# Substitutions in a minibinder against a prolyl 4-hydroxylase domain protein

The target is a prolyl 4-hydroxylase alpha subunit domain-containing protein from Verticillium.

Target sequence: MVLFCRLRTAIAILGFNAVIKAQNREQAPLVTAVDNSTCEQPSYRVHIFSTSPLVIYLTDFISPSERQQLQSLAADTFTKSSVVDADGHASHHAVRASESTALPPSELVDCLHQRALAFQGLDAAAAARLEPLQLVRYSAGGHYHFHTDWFTSPSQATALQGGNRATSFFAYVSVGEGTIGGGTSFPLLEAPREGTWCRWVDCDAERDKGAVFRPIEGSAVFWENLGKDGAGDVRTLHAGEPVVMGSKIGMNIWTRQAALGDDIRSSKP

Starting binder sequence: MINFEGILESMKLSDHPQDFVPIFIYLIREGLVTEEDKEKIREYLEERRDKEKYRESFDELLEEIRKA

Structure prediction before any mutation:
């Protein structure tokens, strides 16, 4: 039996001080916002990779059933986007960027939002800070070049947009059988070269890739984008490594500093 | 060893190249780029400097390169 609602101290013991600080709240979240009959929480595990910046690898975060449902929910939207891109260009040296779609509202999306909020120690009202879940599809040759999830431009972090992106999850929804590549690299983070972390980090990766998280189905990488002053942390620069063979579907969960306007929270792309 | 060429290429492909300005400032201040690397950054910035949208951020990075 897991005692979520009565073990606020146990959640704090998981060592998510930066996550708790990002919430800027004294009170632990209430589990009662999620009905067990509609949203069963998996027994996911937490592996703290770095405390500054806060980077956490989560295993079993998205259940097998949820991964199947996510793919079904996105299927028609992906197909429209990927038909244009997939047919055009496995070009010589150009590796195709990923294709993406935002998920429409559903009980599944609400469940995943609540899980992300609970992990961050945010209450159910903070759902207004979450952007629509974004799925990203990579076929062979697909990659996503180095970027940050946070913004420098005030026009991308307005009050209506909920400010900047405070935190990110990148979850591995699908990793096709026989997939080679497709990890998530953080080139400005040091990585272990041996030991137990090699289960979740590619300890044989080239040193200039920094930390390369393995694309393990149901796992996710979580990180804080912003420092205490609200400025973007440059060390969260990351890339989707090329999918040399096979396929990958990832999912972004972005939490803004504040509530987004209703139009932006819409699942409409 | 930092993947400078990959980061610069990522900036060139980005719809929001100004988001790389603090990245390169960090790399310069940490001594993680060579003089040749700084020249490559300068060439890219000068080519696009007159675009109104990027002018202020690109000038900030150009000044950092000059000071280093």
């Amino acid at each position: 039996m897991v005692l979520f609602c009565r073990l606020r101290t146990a959640i704090a013991i998981l060592g998510f001080n930066a996550v708790i600080k990002a919430q800027n709240r004294e009170q632990a979240p209430l589990v009662t916002a999620v009905d067990n009959s509609t949203c069963e929480q998996p027994s996911y595990r937490v592996h703290i990779f770095s405390t500054s910046p806060l980077v956490i690898y989560l295993t079993d975060f998205i259940s097998p059933s949820e991964r199947q449902q996510l793919q079904s929910l996105a299927a028609d939207t992906f197909t429209k986007s990927s038909v244009v891109d997939a047919d055009g260009h496995a070009s010589h040296h150009a590796v195709r960027a990923s294709e993406s779609t935002a998920l429409p509202p559903s009980e599944l999306v609400d469940c995943l939002h609540q899980r992300a909020l609970a992990f961050q120690g945010l209450d159910a009202a903070a759902a207004a800070r979450l952007e629509p879940l974004q799925l990203v599809r990579y076929s062979a040759g697909g990659h996503y070049h180095f970027h940050t999830d946070w913004f420098t431009s005030p026009s991308q972090a307005t009050a209506l947009q909920g400010g900047n992106r405070a935190t990110s999850f990148f979850a591995y929804v699908s990793v096709g059988e026989g997939t080679i590549g497709g990890g998530t690299s953080f080139p400005l983070l040091e990585a272990p070269r041996e030991g137990t972390w090699c289960r979740w980090v590619d300890c044989d990766a080239e040193r200039d890739k920094g930390a390369v998280f393995r694309p393990i189905e149901g796992s996710a990488v979580f990180w804080e984008n912003l420092g205490k002053d609200g400025a973007g942390d440059v060390r969260t620069l990351h890339a989707g490594e090329p999918v040399v063979m096979g396929s990958k579907i990832g999912m972004n969960i972005w939490t803004r500093q504040a509530a987004l306007g209703d139009d932006i929270r819409s699942s409409k792309p | 060893m930092i993947n400078f060429e990959g980061i610069l290429e990522s900036m060139k492909l980005s719809d929001h190249p100004q988001d790389f300005v603090p990245i390169f400032i960090y790399l310069i201040r940490e001594g993680l780029v060579t003089e040749e690397d700084k020249e490559k950054i300068r060439e890219y910035l000068e080519e696009r400097r007159d675009k109104e949208k990027y002018r202020e951020s690109f000038d900030e990075l150009l000044e950092e390169i000059r000071k280093a």

All structures and effects on binding described here come from computational prediction, not laboratory measurement.

## Step 1: Proline 22 to methionine

With proline 22 to methionine in place, predicted binding falls sharply. In the binder's second helix, Pro22 rests against the target's Trp150 and Thr152, whereas the variant cannot be placed reliably. The compact ring may suit a space that a long, flexible side chain does not. The starting design remains the best design so far.

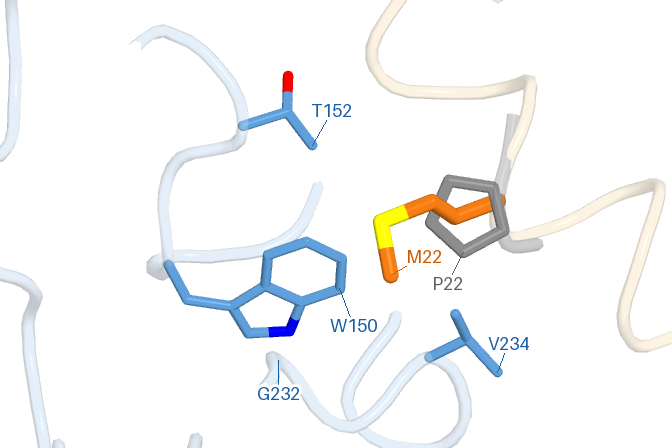
Proline 22 (gray) to methionine (orange), with target residues including Trp150, Thr152 and Val234 in blue. Dashes in these pictures mark polar contacts in a single prediction; only those that persist from model to model count as bonds in the text.

## Step 2: Isoleucine 7 to arginine, serine 10 to aspartate

Changing isoleucine 7 to arginine and serine 10 to aspartate sends predicted affinity far down. In the binder's first helix, Ile7 lies against target Phe146 and Leu237, while Ser10 meets target His145 and hydrogen-bonds to the Phe146 backbone. No dependable complex emerges for the variant. Either new charge may be costly on this largely nonpolar surface, and neither is kept.

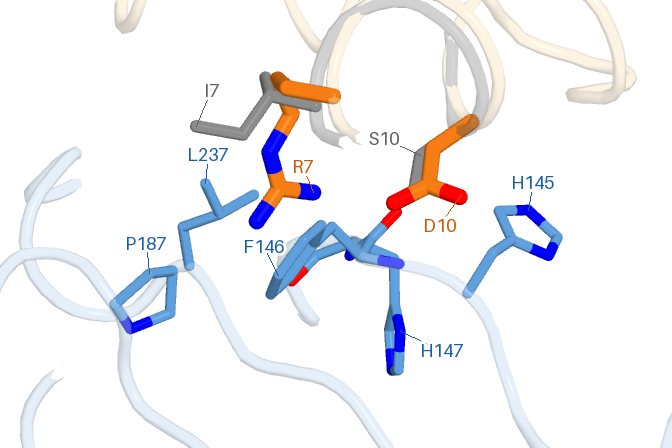
Isoleucine 7 to arginine and serine 10 to aspartate, overlaid on the earlier pose beside target His145, Phe146 and Leu237.

## Step 3: Asparagine 3 to arginine, isoleucine 23 to methionine

For the variant with asparagine 3 to arginine and isoleucine 23 to methionine, modelled affinity drops steeply. The binder's loop residue Asn3 originally touches target Asp208, and its second helix sets Ile23 against target Val234 and Leu237. The variant's placement is uncertain, so the effects of added charge and added flexibility cannot be separated. Both substitutions are discarded.

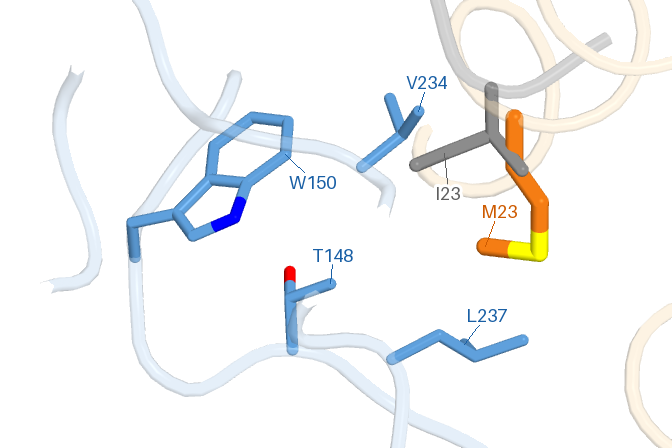
Isoleucine 23 to methionine, with target Trp150, Val234 and Leu237.

## Step 4: Serine 10 to glutamate, tyrosine 26 to phenylalanine

Carrying serine 10 to glutamate and tyrosine 26 to phenylalanine, the binder is predicted to interact far more weakly than the best design so far. Its Tyr26, in the second helix, normally leans on target Leu188, Val234 and Arg235. Phenylalanine retains the ring without the hydroxyl, while glutamate replaces a small hydrogen-bonding residue with a long, charged one. No reliable pose shows which matters, and the pair is dropped.

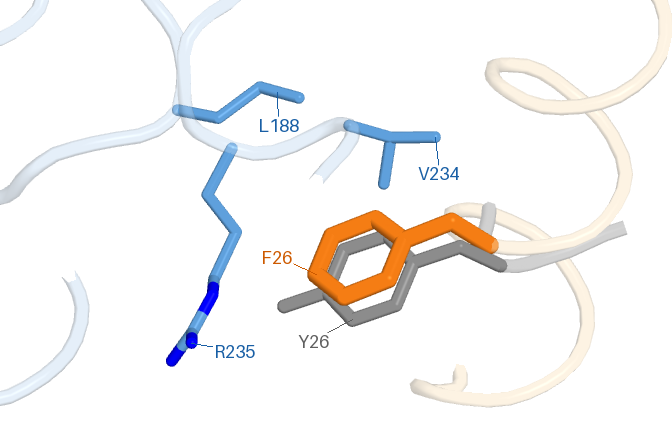
Tyrosine 26 to phenylalanine, with target Leu188, Val234 and Arg235.

## Step 5: Isoleucine 2 to leucine, phenylalanine 20 to histidine

With isoleucine 2 to leucine and phenylalanine 20 to histidine in place, computed binding falls greatly. Either residue at loop position 2 only grazes the target. In the binder's second helix, however, Phe20 packs against target Phe146, which histidine merely brushes. Weaker aromatic packing is a plausible, though not isolated, cause. A new backbone hydrogen bond between binder Met1 and target Asp208 does not compensate, and the variant is set aside.

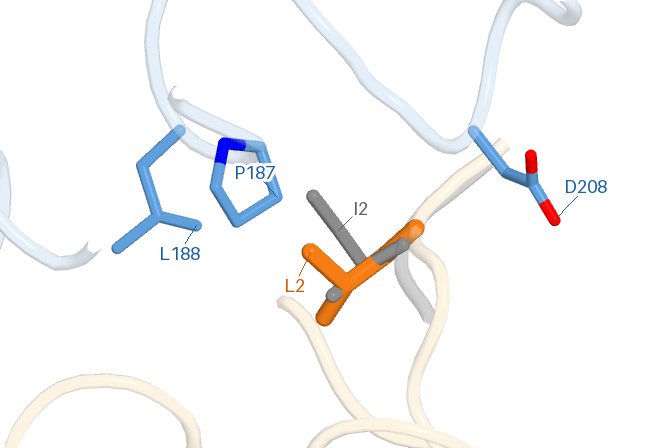
Isoleucine 2 to leucine, with target Pro187, Leu188 and Asp208.

## Step 6: Asparagine 3 to lysine, aspartate 19 to leucine

Changing asparagine 3 to lysine and aspartate 19 to leucine brings expected affinity down sharply. Asp19, in the binder's second helix, hydrogen-bonds to both the backbone and side chain of target Thr152, which leucine's side chain cannot do. Lysine meanwhile adds length and charge beside target Asp208. Either could explain why no convincing complex forms, and neither is retained.

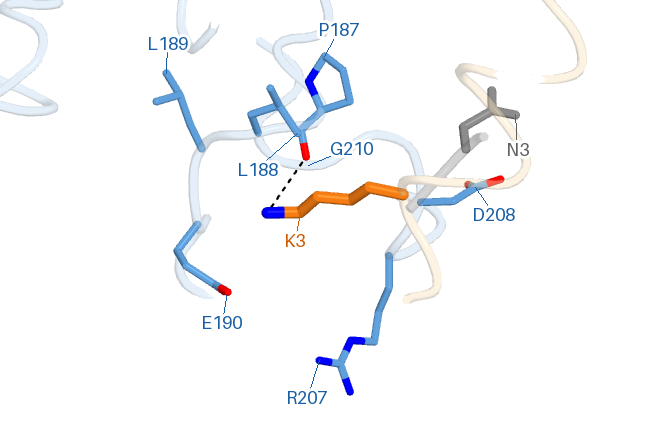
Asparagine 3 to lysine, with target residues including Leu188, Arg207 and Asp208.

## Step 7: Aspartate 19 to tyrosine

For the aspartate 19 to tyrosine variant, predicted affinity falls relative to the best design so far. Tyrosine trades the bonds to target Thr152 for contact with Ser153 and a hydrogen bond to Gln156. The binder gains packing elsewhere, on target Phe146, Ala94 and Leu188, but its Pro22 leaves target Trp150. The original contacts appear to be worth more than their replacements, and aspartate stays.

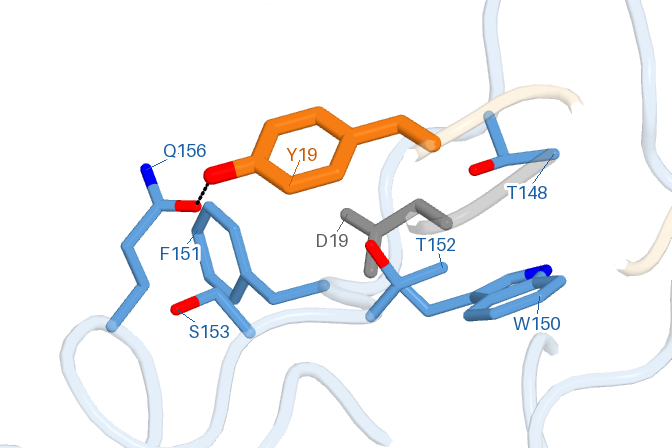
Aspartate 19 to tyrosine, with target Trp150, Thr152, Ser153 and Gln156.

## Step 8: Asparagine 3 to phenylalanine

Carrying asparagine 3 to phenylalanine, the binder forms a weaker modelled interaction than the best design so far. The ring keeps contact with target Asp208 and also reaches Pro187 and Leu188, so lost contacts do not explain the decline. A bulky nonpolar group may be a poor neighbor for a charged loop. It is not adopted.

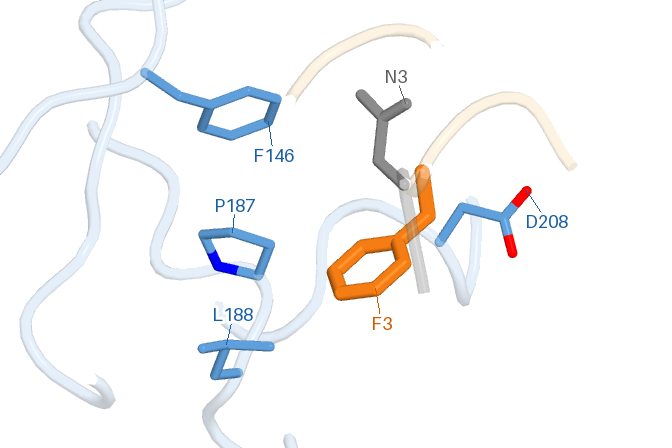
Asparagine 3 to phenylalanine, with target Pro187, Leu188 and Asp208.

## Step 9: Asparagine 3 to lysine

With asparagine 3 to lysine alone in place, predicted binding falls steeply. The binder has no trustworthy pose, so this substitution could by itself account for step 6. Lysine might seem a natural partner for target Asp208, but the next target residue is Lys209, which may repel it. The lysine is discarded.

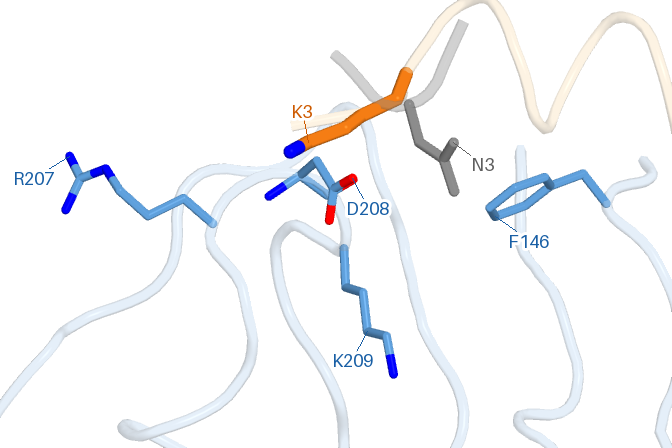
Asparagine 3 to lysine, overlaid on the earlier pose beside target Arg207, Asp208 and Lys209.

## Step 10: Histidine 16 to tyrosine

Changing histidine 16 to tyrosine moves computed affinity down. His16, in a binder loop, both touches and hydrogen-bonds to target Gln156, whereas tyrosine hardly meets it. The larger ring probably cannot place its polar group in the same spot, and histidine stays.

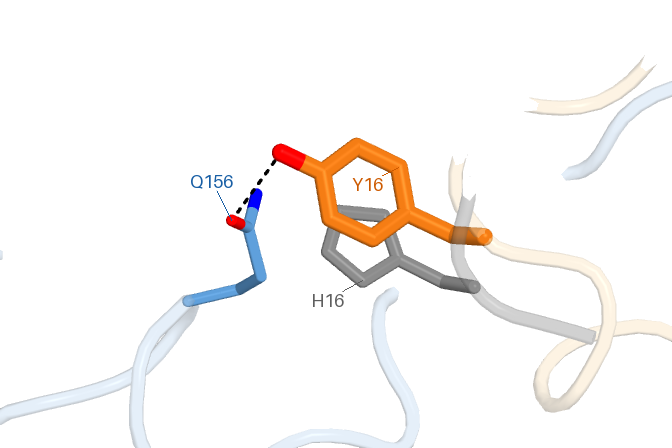
Histidine 16 to tyrosine, with target Gln156.

## Step 11: Histidine 16 to tyrosine, isoleucine 23 to tryptophan

For the variant with histidine 16 to tyrosine and isoleucine 23 to tryptophan, predicted affinity falls. The binder adopts a different pose, with its Tyr16 on target Ser43 and Arg45 and its Trp23 on target Ile48, Leu54, Ile56 and Phe119. Tryptophan may be too large for the old site against target Val234 and Leu237, although it is not tested alone. The pair is rejected.

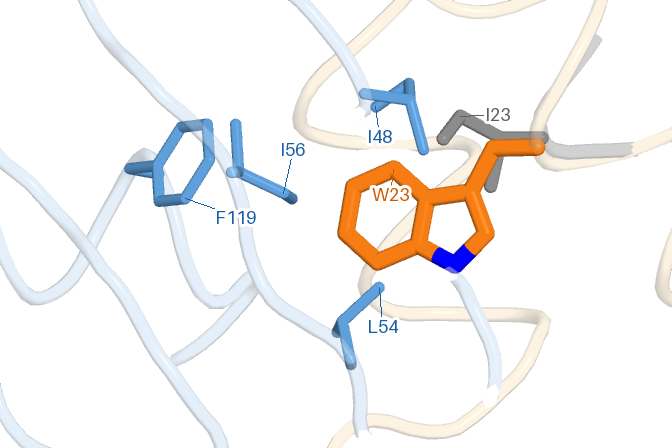
Isoleucine 23 to tryptophan, with the old binder overlaid on the new pose beside target Ile48, Leu54, Ile56 and Phe119.

## Step 12: Isoleucine 7 to glutamate

Carrying isoleucine 7 to glutamate, the binder is expected to hold the target far more weakly than the best design so far. Isoleucine covers target Phe146 and Leu237, while the variant finds no dependable position. Burying a charge against these nonpolar residues is probably costly, which also fits the arginine in step 2. Isoleucine stays.

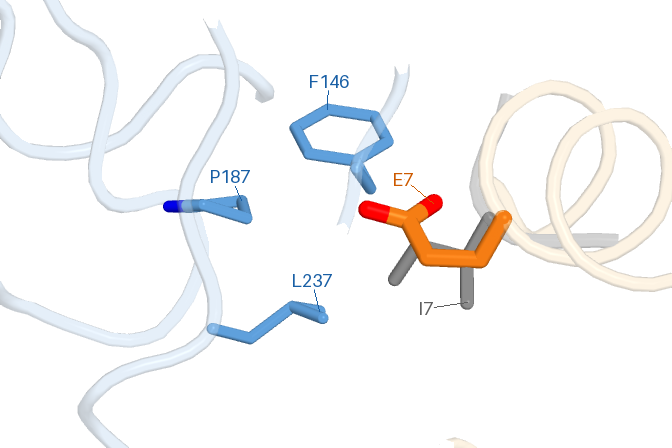
Isoleucine 7 to glutamate, overlaid on the earlier pose beside target Phe146, Pro187 and Leu237.

## Step 13: Valine 33 to leucine

With valine 33 to leucine in place, predicted binding rises. Neither residue at this loop position touches the target consistently, so contacts offer no explanation, though leucine might influence the binder's own fold. This variant becomes the best design so far.

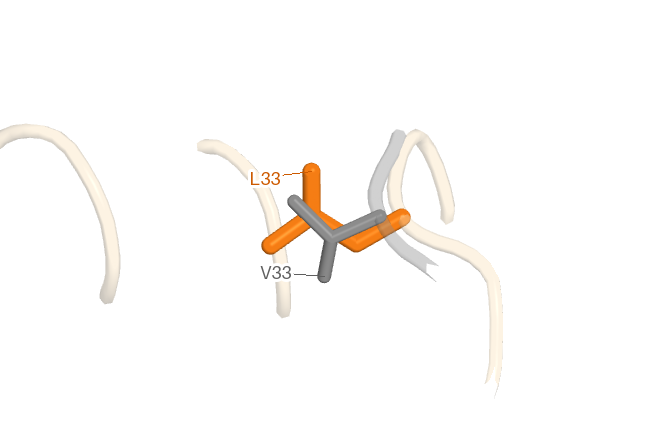
Valine 33 to leucine, with no target residue near enough to draw.

## Step 14: Aspartate 15 to asparagine, lysine 53 to arginine

Changing aspartate 15 to asparagine and lysine 53 to arginine moves predicted affinity up. The binder's loop residue Asp15 only skims target Val84, whereas asparagine settles against Val83. In the binder's fourth helix, Arg53 lightly touches target Ala86 and Asp87, where lysine has no lasting contact. A neutral amide may suit the valines better, but the credit cannot be divided. Both substitutions are carried forward with Leu33.

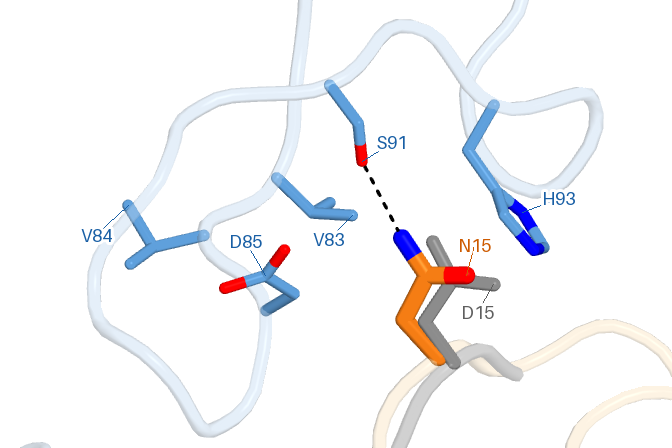
Aspartate 15 to asparagine, with target Val83, Val84 and Asp85.

## Step 15: Asparagine 3 to aspartate

For the asparagine 3 to aspartate variant, modelled affinity rises above that of the best design so far. Aspartate keeps the contact with target Asp208 and adds a backbone-to-backbone hydrogen bond to it, packing against target Phe146, and a salt bridge to target Lys209. These gains apparently outweigh the nearby negative charge of Asp208. A preference for a small acidic residue also fits the earlier results with lysine, arginine and phenylalanine. Aspartate is kept.

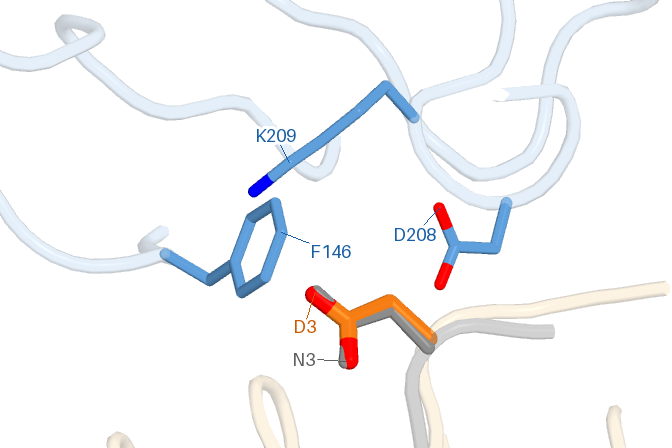
Asparagine 3 to aspartate, with target Phe146, Asp208 and Lys209.

## Step 16: Asparagine 15 to aspartate, tyrosine 26 to tryptophan

Carrying asparagine 15 to aspartate and tyrosine 26 to tryptophan, the binder roughly matches the best design so far in predicted strength. At position 15, packing against target Val83 and Asp85 gives way to glancing contact with Val84 and Asp85. Tryptophan, like tyrosine, covers target Leu188, Val234 and Arg235. The substitutions may each be neutral or may cancel, and neither is adopted.

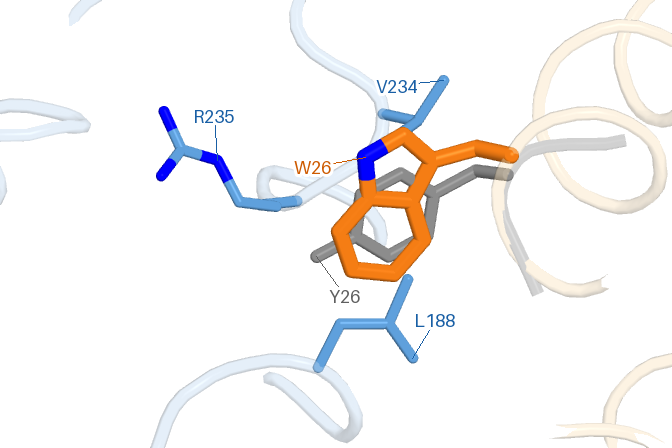
Tyrosine 26 to tryptophan, with target Leu188, Val234 and Arg235.

## Step 17: Serine 10 to glutamate

With serine 10 to glutamate in place, computed binding falls drastically. The binder's Ser10 sits close enough to hydrogen-bond to the backbone of target Phe146, and the variant has no reliable pose. A long, charged side chain probably cannot fit so near the backbone, which may also explain step 4. Serine stays.

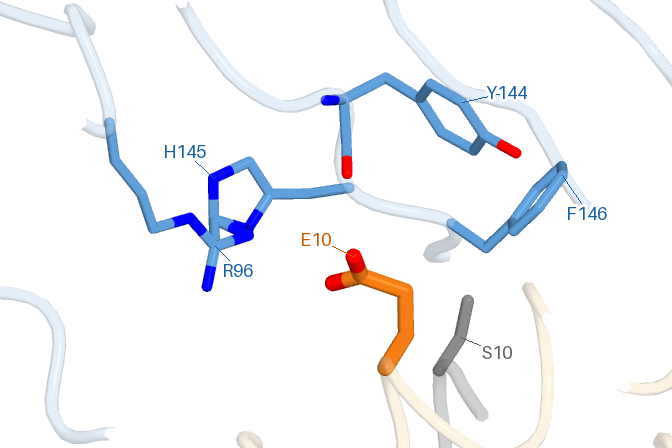
Serine 10 to glutamate, with target Tyr144, His145 and Phe146.

## Step 18: Serine 10 to asparagine, histidine 16 to phenylalanine

Changing serine 10 to asparagine and histidine 16 to phenylalanine sends predicted affinity far down. The variant cannot be placed with confidence. In the best design so far, His16 only brushes target Gln156, while Ser10 still bonds to target Phe146. Crowding at position 10 is therefore a plausible cause, though unproven by this pair. Neither substitution is kept.

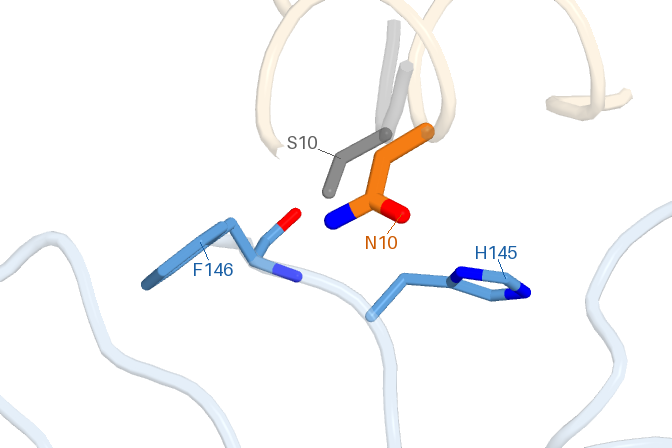
Serine 10 to asparagine, with target His145 and Phe146.

## The resulting design and what the target favors

The best design overall comes from step 15. It combines asparagine 3 to aspartate, aspartate 15 to asparagine, valine 33 to leucine and lysine 53 to arginine. Its interface is modelled confidently, and its predicted binding is far better than at the start.

Final binder sequence: MIDFEGILESMKLSNHPQDFVPIFIYLIREGLLTEEDKEKIREYLEERRDKERYRESFDELLEEIRKA

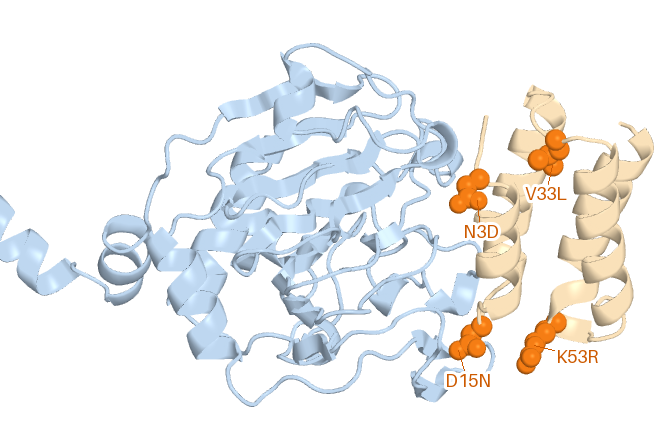
The final complex, with the target pale blue, the binder pale orange and side chains that differ from the start as orange spheres.

The predictions favor a nonpolar center, with binder Ile7, Phe20, Pro22 and Ile23 covering target Phe146, Trp150, Val234 and Leu237. An aromatic residue at binder position 26 extends this surface to target Leu188 and Arg235. Tyrosine serves there, and tryptophan appears tolerated.

Around that center, they favor short polar side chains on the binder: Ser10 for the target's Phe146 backbone, Asp19 for its Thr152, and Asp3 for its Lys209. Binder Leu33 helps without steady contact, while Asn15 and Arg53 are supported only as a pair.

The predictions argue against charge at position 7, larger residues at 10, positive or bulky residues at 3, methionine at 22, and tyrosine at 16 or 19. At positions 3 and 19 especially, a well-placed salt bridge or hydrogen bond appears to be worth more than extra packing.